Designing a minibinder against ribosomal RNA large subunit methyltransferase H

The target was ribosomal RNA large subunit methyltransferase H from Bacteroidota.

Target sequence: MIELWTIGKPKFTFINEGEQEFVRRIRHYSKFSVESIEVKMSSRKNMSSSDVKLAEAEVIFKRLGDKKTLILLDERGKRYDSISFANKIEHWQVNAREGLVFLIGGAYGFDEALYSRAHDKVSLSDLTFSHQLIRLIFLEQLYRAHTILRGEKYHNP

Starting binder sequence: SEELREIAIVVSDLERMLEKSGGKMDGMIRFLSQVLYRKIKRLYPPEDLEPFLKRLERIREEIRRR

Co-folded model of the target and the binder:
Amino acid sequence: MIELWTIGKPKFTFINEGEQEFVRRIRHYSKFSVESIEVKMSSRKNMSSSDVKLAEAEVIFKRLGDKKTLILLDERGKRYDSISFANKIEHWQVNAREGLVFLIGGAYGFDEALYSRAHDKVSLSDLTFSHQLIRLIFLEQLYRAHTILRGEKYHNP
Amino acid sequence: SEELREIAIVVSDLERMLEKSGGKMDGMIRFLSQVLYRKIKRLYPPEDLEPFLKRLERIREEIRRR
């Protein structure tokens, strides 16, 4: 099973139809879910960025458990072309016995504990994107990876 | 109009991707532009949104020329 987790909920829904189409296509190939994880902080306005990142990490650790494979979507992660990304997806799926989780961080990025826990880091582009675009870009790239692995035609939406 | 601000951000991101990705992301940029274009056209009345529709059309045209 592959899961995409995003810290925080999207602020707007106008791209939602495009995301749902990719989710539908990915589910043809594998068990897949997309989840938004809310992190409540009762004293948020007095918290440093480090405090926020730590609180987010604690929620992620509780959901993740000990055995799931965690991949961070991070601008400093490794860059892949479409073929090498497809091969990497296959590699992670074979080695992820308890599930494969991709994580998009919150506004401040990731706590060091998440970097230590993560199996790998992936960069989708040299460019910084809005939180909404990162999800859509990942979904498109994951669909493309599956079509490559199966030798099937990529269908433009 | 929080929606207009978010639309403006996404369109600007797509234009920056088109300028700086060197053609590598043209398929994704075209896809994202089409999704956004369809969504904007469903919003009535969209006089405030017409400039964004024109920018998305220019993105598509630019990709065709490359």

All structures and changes in binding described here were computed, not measured.

The first candidate changed arginine 16 to glutamate and methionine 17 to phenylalanine in the binder's first helix. Arg16 had hydrogen-bonded to the backbone of target Thr128, and Met17 had rested against target Phe129. Predicted affinity rose sharply, and this became the running best. In a shifted pose, Phe17 lay against target Ser125, Leu127, Phe129 and Ile137, while Glu16 only grazed Leu127. The ring probably covered this nonpolar patch better, although neither swap was tested alone.

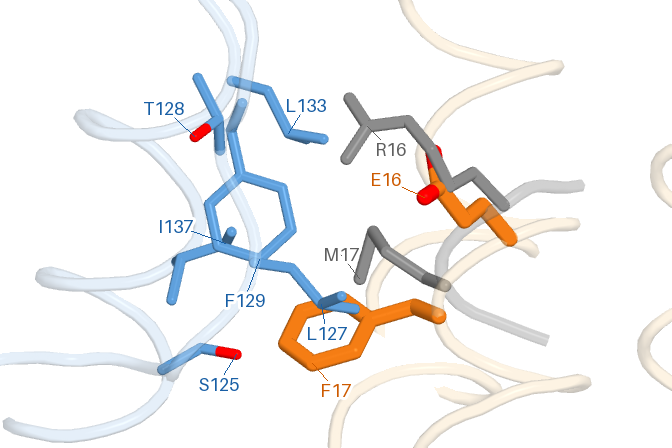
Arginine 16 to glutamate and methionine 17 to phenylalanine, with old side chains gray, new ones orange and target residues, including Leu127, Phe129 and Ile137, blue. Here and below, any dashes link polar atoms that lie close in one sampled model; the text follows the consensus of the predictions, so the two can differ.

In the second helix, arginine 42, which formed a salt bridge with target Glu17, was changed to histidine. The candidate was predicted to fall far short of the running best and was dropped. His42 made no lasting contact, and the pose moved. Histidine, shorter and usually neutral, presumably could not replace the charge pair.

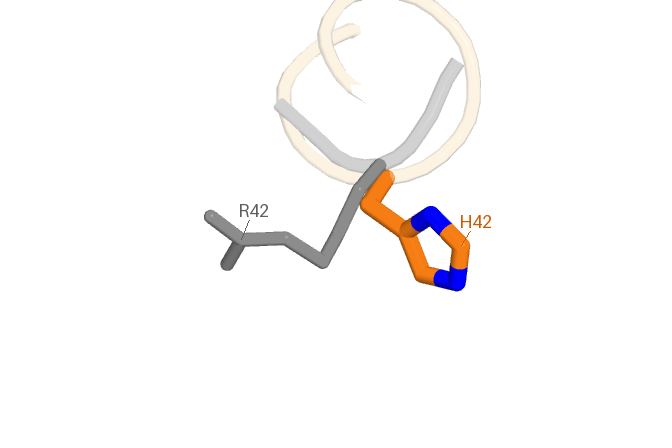
Arginine 42 to histidine, with the old binder laid onto the new pose and no target residue near enough to draw.

Nearby, lysine 39 was changed to isoleucine. The lysine had touched target Glu17 and Gly18 and paired with Glu21, but lay near the like charge of target Arg24. The model indicated a much stronger interface, and the swap was kept. Ile39 settled against target Phe14 and Glu17. A nonpolar contact and relief from repulsion apparently outweighed the lost salt bridge.

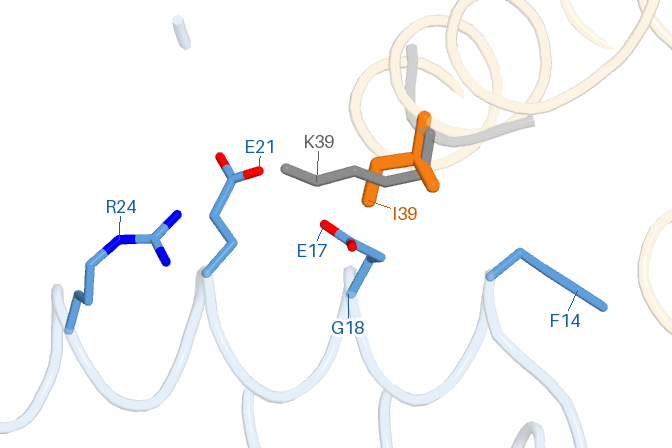
Lysine 39 to isoleucine, beside target Phe14, Glu17, Glu21 and Arg24.

Phenylalanine 31 to tyrosine altered a second-helix ring that lay among target Phe22, Arg25, Tyr143, Tyr154 and Asn156. So edited, the binder was expected to bind about as strongly, and the swap was not kept. Tyr31 had the same neighbours and hydrogen-bonded to Arg25, perhaps gaining only what its hydroxyl lost by leaving water.

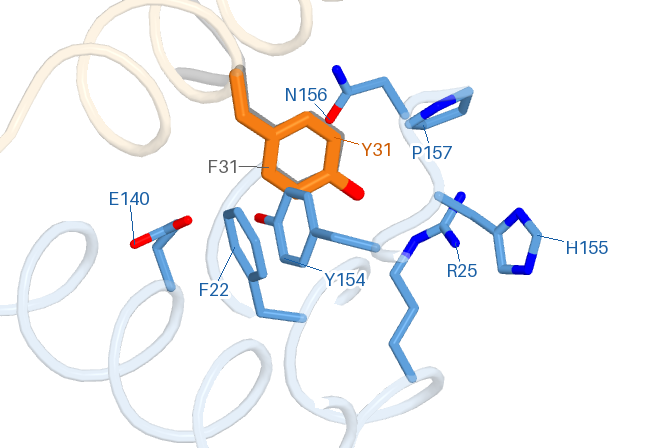
Phenylalanine 31 to tyrosine, among target Phe22, Arg25 and Tyr154.

In the first helix, aspartate 13 was changed to serine. It had contacted target Phe129 and Leu133 and hydrogen-bonded to the backbone of Ser130. Predicted affinity stayed flat, and Asp13 remained. Ser13 merely brushed Leu133, suggesting that the aspartate's contacts brought little net benefit.

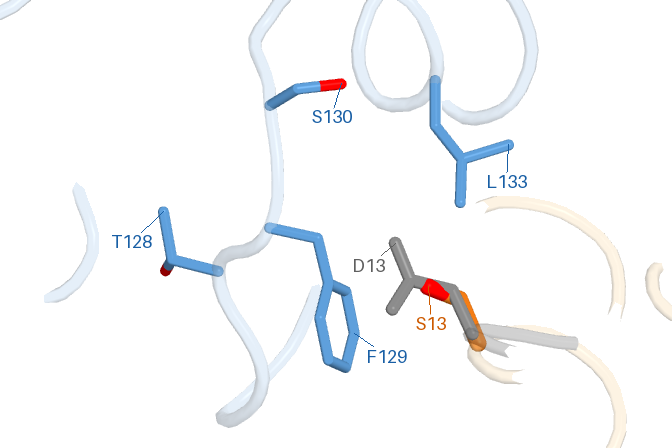
Aspartate 13 to serine, near target Phe129, Ser130 and Leu133.

The next candidate combined glutamate 6 to methionine with glycine 27 to proline, one in each helix. Glu6 had touched target Phe12, Phe14 and Gln132 and hydrogen-bonded to Ser130, while the Gly27 backbone bonded to target Arg144. The pair was predicted to match the running best and was set aside. Met6 lost the hydrogen bond but kept the packing, and Pro27 preserved the backbone bond, which may explain the tolerance.

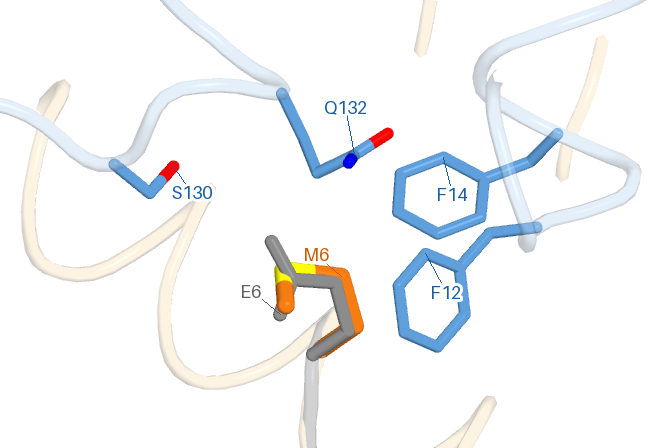
Glutamate 6 to methionine, beside target Phe12, Phe14, Ser130 and Gln132.

Glutamate 6 to aspartate was then paired with isoleucine 7 to alanine. Like Glu6, Ile7 had leaned on target Phe14. The model reported a much weaker interface, and both swaps were discarded. Asp6 still met target Phe12 and Phe14 but missed Ser130 and Gln132, Ala7 scarcely reached Phe14, and binder Glu3 lost its hold on target Phe12 and Thr13. Shortening adjacent side chains probably loosened this end of the helix, though their effects could not be separated.

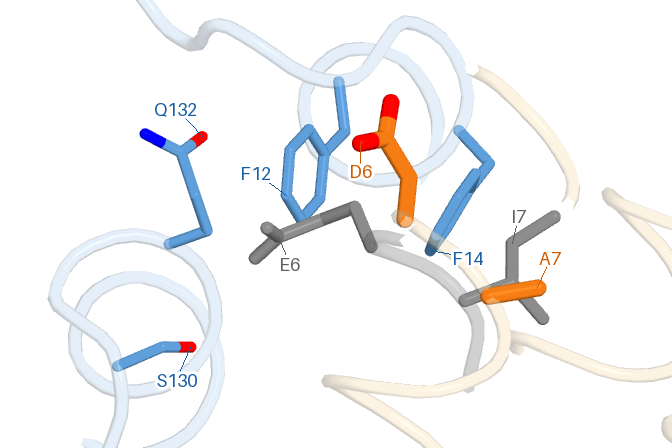
Glutamate 6 to aspartate and isoleucine 7 to alanine, near target Phe12, Phe14 and Gln132.

Arginine 38, a second-helix partner of target Glu21 in a salt bridge, was changed to lysine. With this swap the binder was expected to hold the target about as well, and Arg38 stayed. Lys38 found no stable partner, so that salt bridge appeared dispensable.

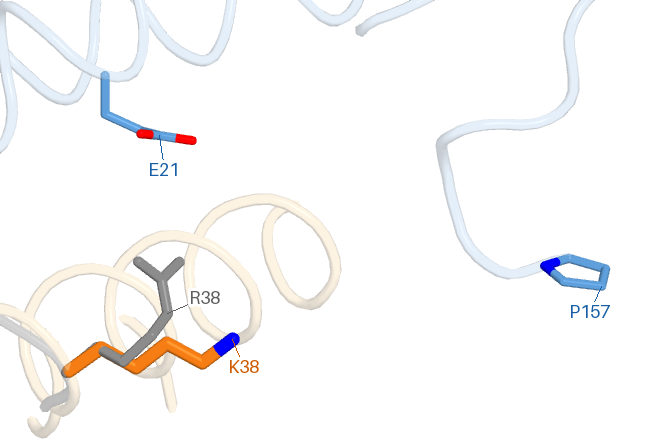
Arginine 38 to lysine, with target Glu21 and Pro157.

Methionine 28 to lysine and isoleucine 39 to lysine came together in the second helix. Met28 had nestled against target Ile137 and Glu140, and Ile39 against target Phe14 and Glu17. Predicted affinity fell steeply, and the running best stood. The binder could not be placed reliably, leaving no contacts to interpret. One swap undid an earlier gain and the other may have buried a charge, but their shares were unknown.

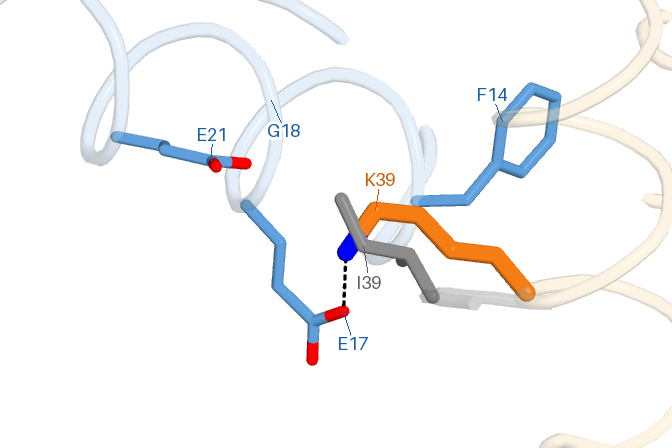
Isoleucine 39 to lysine, with target Phe14, Glu17 and Glu21.

At the start of the first helix, glutamate 2, which only skimmed target Phe12, was changed to valine. The candidate was computed to be level with the running best and was not adopted. Val2 sat more fully against Phe12, but a small contact at the helix tip seemed to add little.

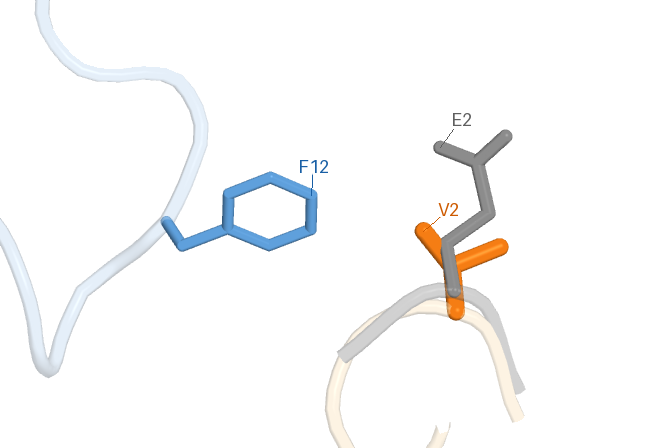
Glutamate 2 to valine, beside target Phe12.

Phenylalanine 31 to glutamate replaced the ring lying by target Phe22, Arg25 and Tyr154. According to the model, this strengthened the interface, giving a new running best. Glu31 touched target Phe22, Glu140 and Tyr154 and formed a salt bridge with Arg25. The gain could have come from that pairing or simply from removing a bulky ring from a partly polar site.

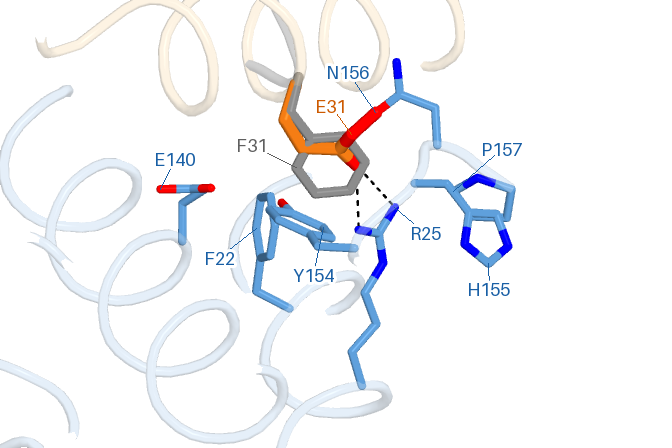
Phenylalanine 31 to glutamate, among target Phe22, Arg25, Glu140 and Tyr154.

Isoleucine 7 to tyrosine was combined with valine 35 to phenylalanine. Ile7 had contacted target Phe14, and Val35, in the second helix, target Glu21 and Phe22. The edited binder was expected to bind far less strongly and was dropped. Tyr7 stayed on Phe14 and Phe35 additionally reached target Gly18, while binder Glu31 parted from target Phe22, Arg25 and Glu140. Crowding by either new ring was a plausible cause.

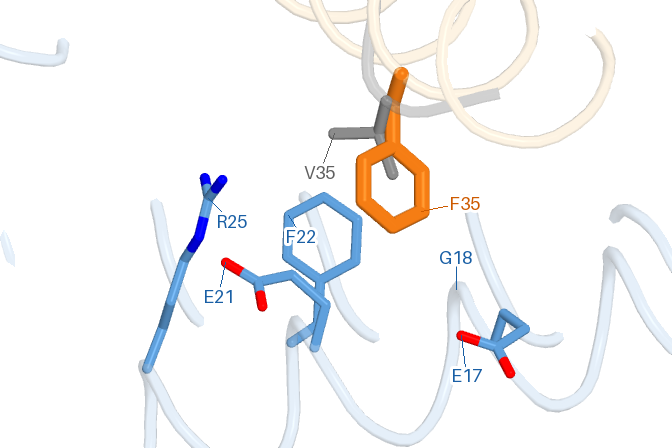
Valine 35 to phenylalanine, against target Gly18, Glu21 and Phe22.

Glutamate 6 to methionine was next tried alone, with Glu6 now resting on target Phe12, Phe14 and Gln132. Predicted affinity was essentially unchanged, and the glutamate stayed. Met6 met the same residues, suggesting that reach mattered more than charge here.

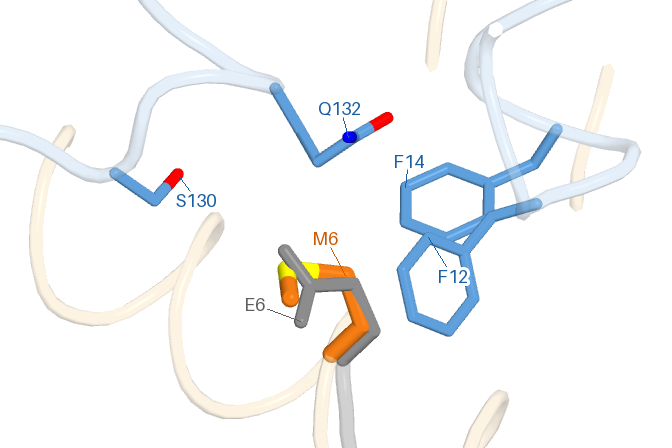
Glutamate 6 to methionine, with target Phe12, Phe14 and Gln132.

Glutamate 31 to glycine removed the side chain that paired with target Arg25 and touched Phe22, Glu140 and Tyr154. This candidate was predicted to equal the running best, which kept Glu31. Gly31 made only glancing contact with Phe22 and Tyr154. The earlier gain therefore probably owed more to losing the ring than to making a salt bridge.

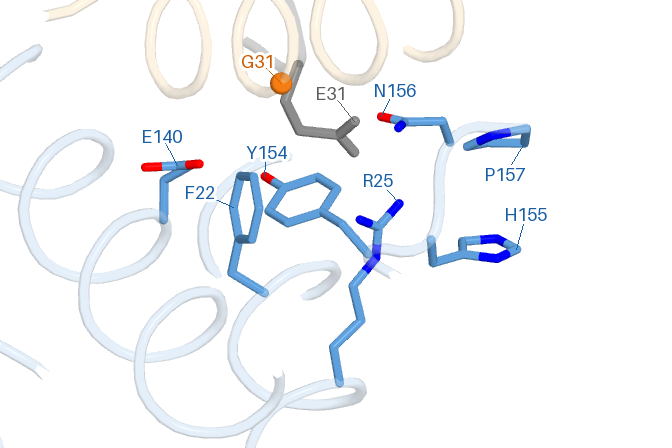
Glutamate 31 to glycine, near target Phe22, Arg25 and Tyr154.

Glutamine 34, a second-helix residue without a steady target contact, was changed to asparagine. The modelled interface was about as strong as before, and Gln34 was retained. Asn34 was equally unengaged, as might be expected outside the binding face.

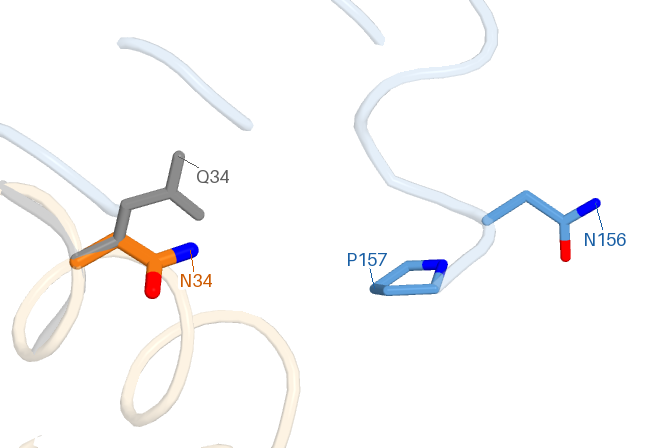
Glutamine 34 to asparagine, with target Asn156 and Pro157.

In the first helix, glutamate 3 was changed to serine. It had lain against target Phe12 and Phe14 and hydrogen-bonded to the backbone of Thr13. The resulting binder was expected to bind about as tightly, and the running best was unchanged. Ser3 hardly reached either ring, so these contacts were apparently worth little.

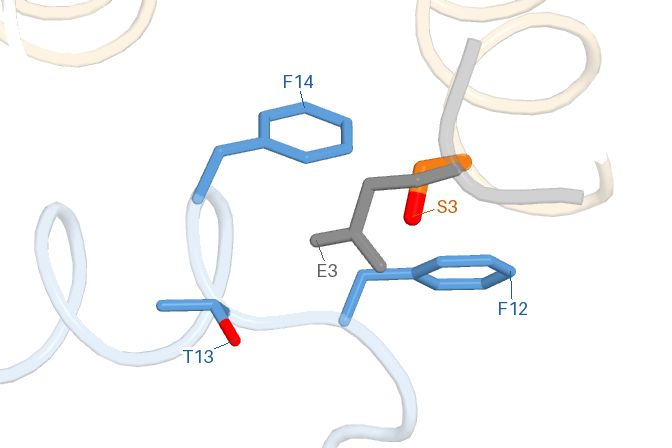
Glutamate 3 to serine, beside target Phe12, Thr13 and Phe14.

Glutamate 2 to phenylalanine was paired with methionine 28 to tryptophan. In the running best, Glu2 formed a salt bridge with target Lys11, and Met28 touched target Ile137 and Glu140. Predicted affinity dropped greatly, and the pair was rejected. Phe2 only grazed target Phe12, while Trp28 added target Phe129 and Gln141 to the methionine's contacts. Since position 2 had earlier tolerated valine, an oversized tryptophan was the likelier cause, though it was not tested alone.

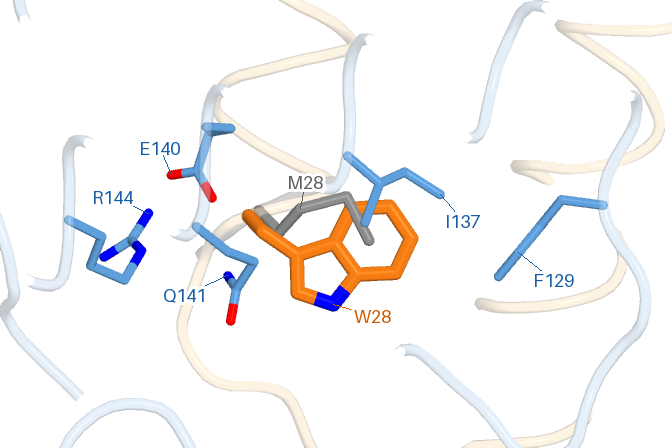
Methionine 28 to tryptophan, among target Phe129, Ile137, Glu140 and Gln141.

The best design overall carried arginine 16 to glutamate, methionine 17 to phenylalanine, phenylalanine 31 to glutamate and lysine 39 to isoleucine. Its interface was modelled with confidence, and it was predicted to bind far better than the starting binder.

Final binder sequence: SEELREIAIVVSDLEEFLEKSGGKMDGMIRELSQVLYRIIKRLYPPEDLEPFLKRLERIREEIRRR

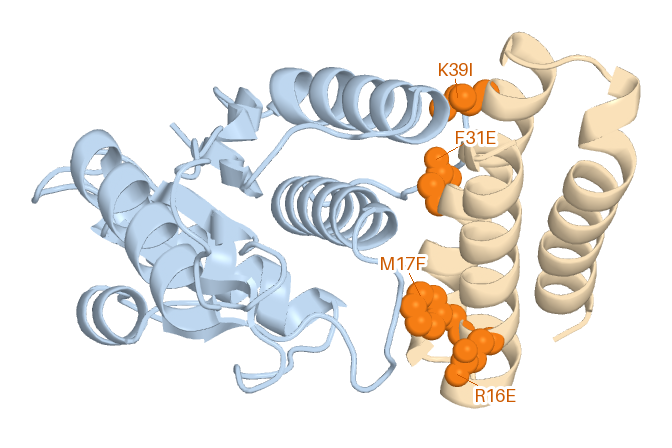
The whole final complex, with the target pale blue, the binder pale orange and side chains that differ from the start as orange spheres.

The predictions favored nonpolar side chains on the target's nonpolar patches: binder Ile39 against target Phe14, and binder Phe17, introduced with Glu16, against target Leu127 and Phe129. They also favored arginine at binder position 42, facing target Glu17, and glutamate or glycine over an aromatic ring at 31. Paired swaps suggested, less firmly, keeping a long side chain at 6 and moderate nonpolar ones at 7, 28 and 35, whereas positions 2, 3, 13, 27, 34 and 38 each tolerated a change. The choices to avoid were lysine at 39, histidine at 42, shortening 6 and 7 together, and the combinations that put large rings at 7, 28 or 35.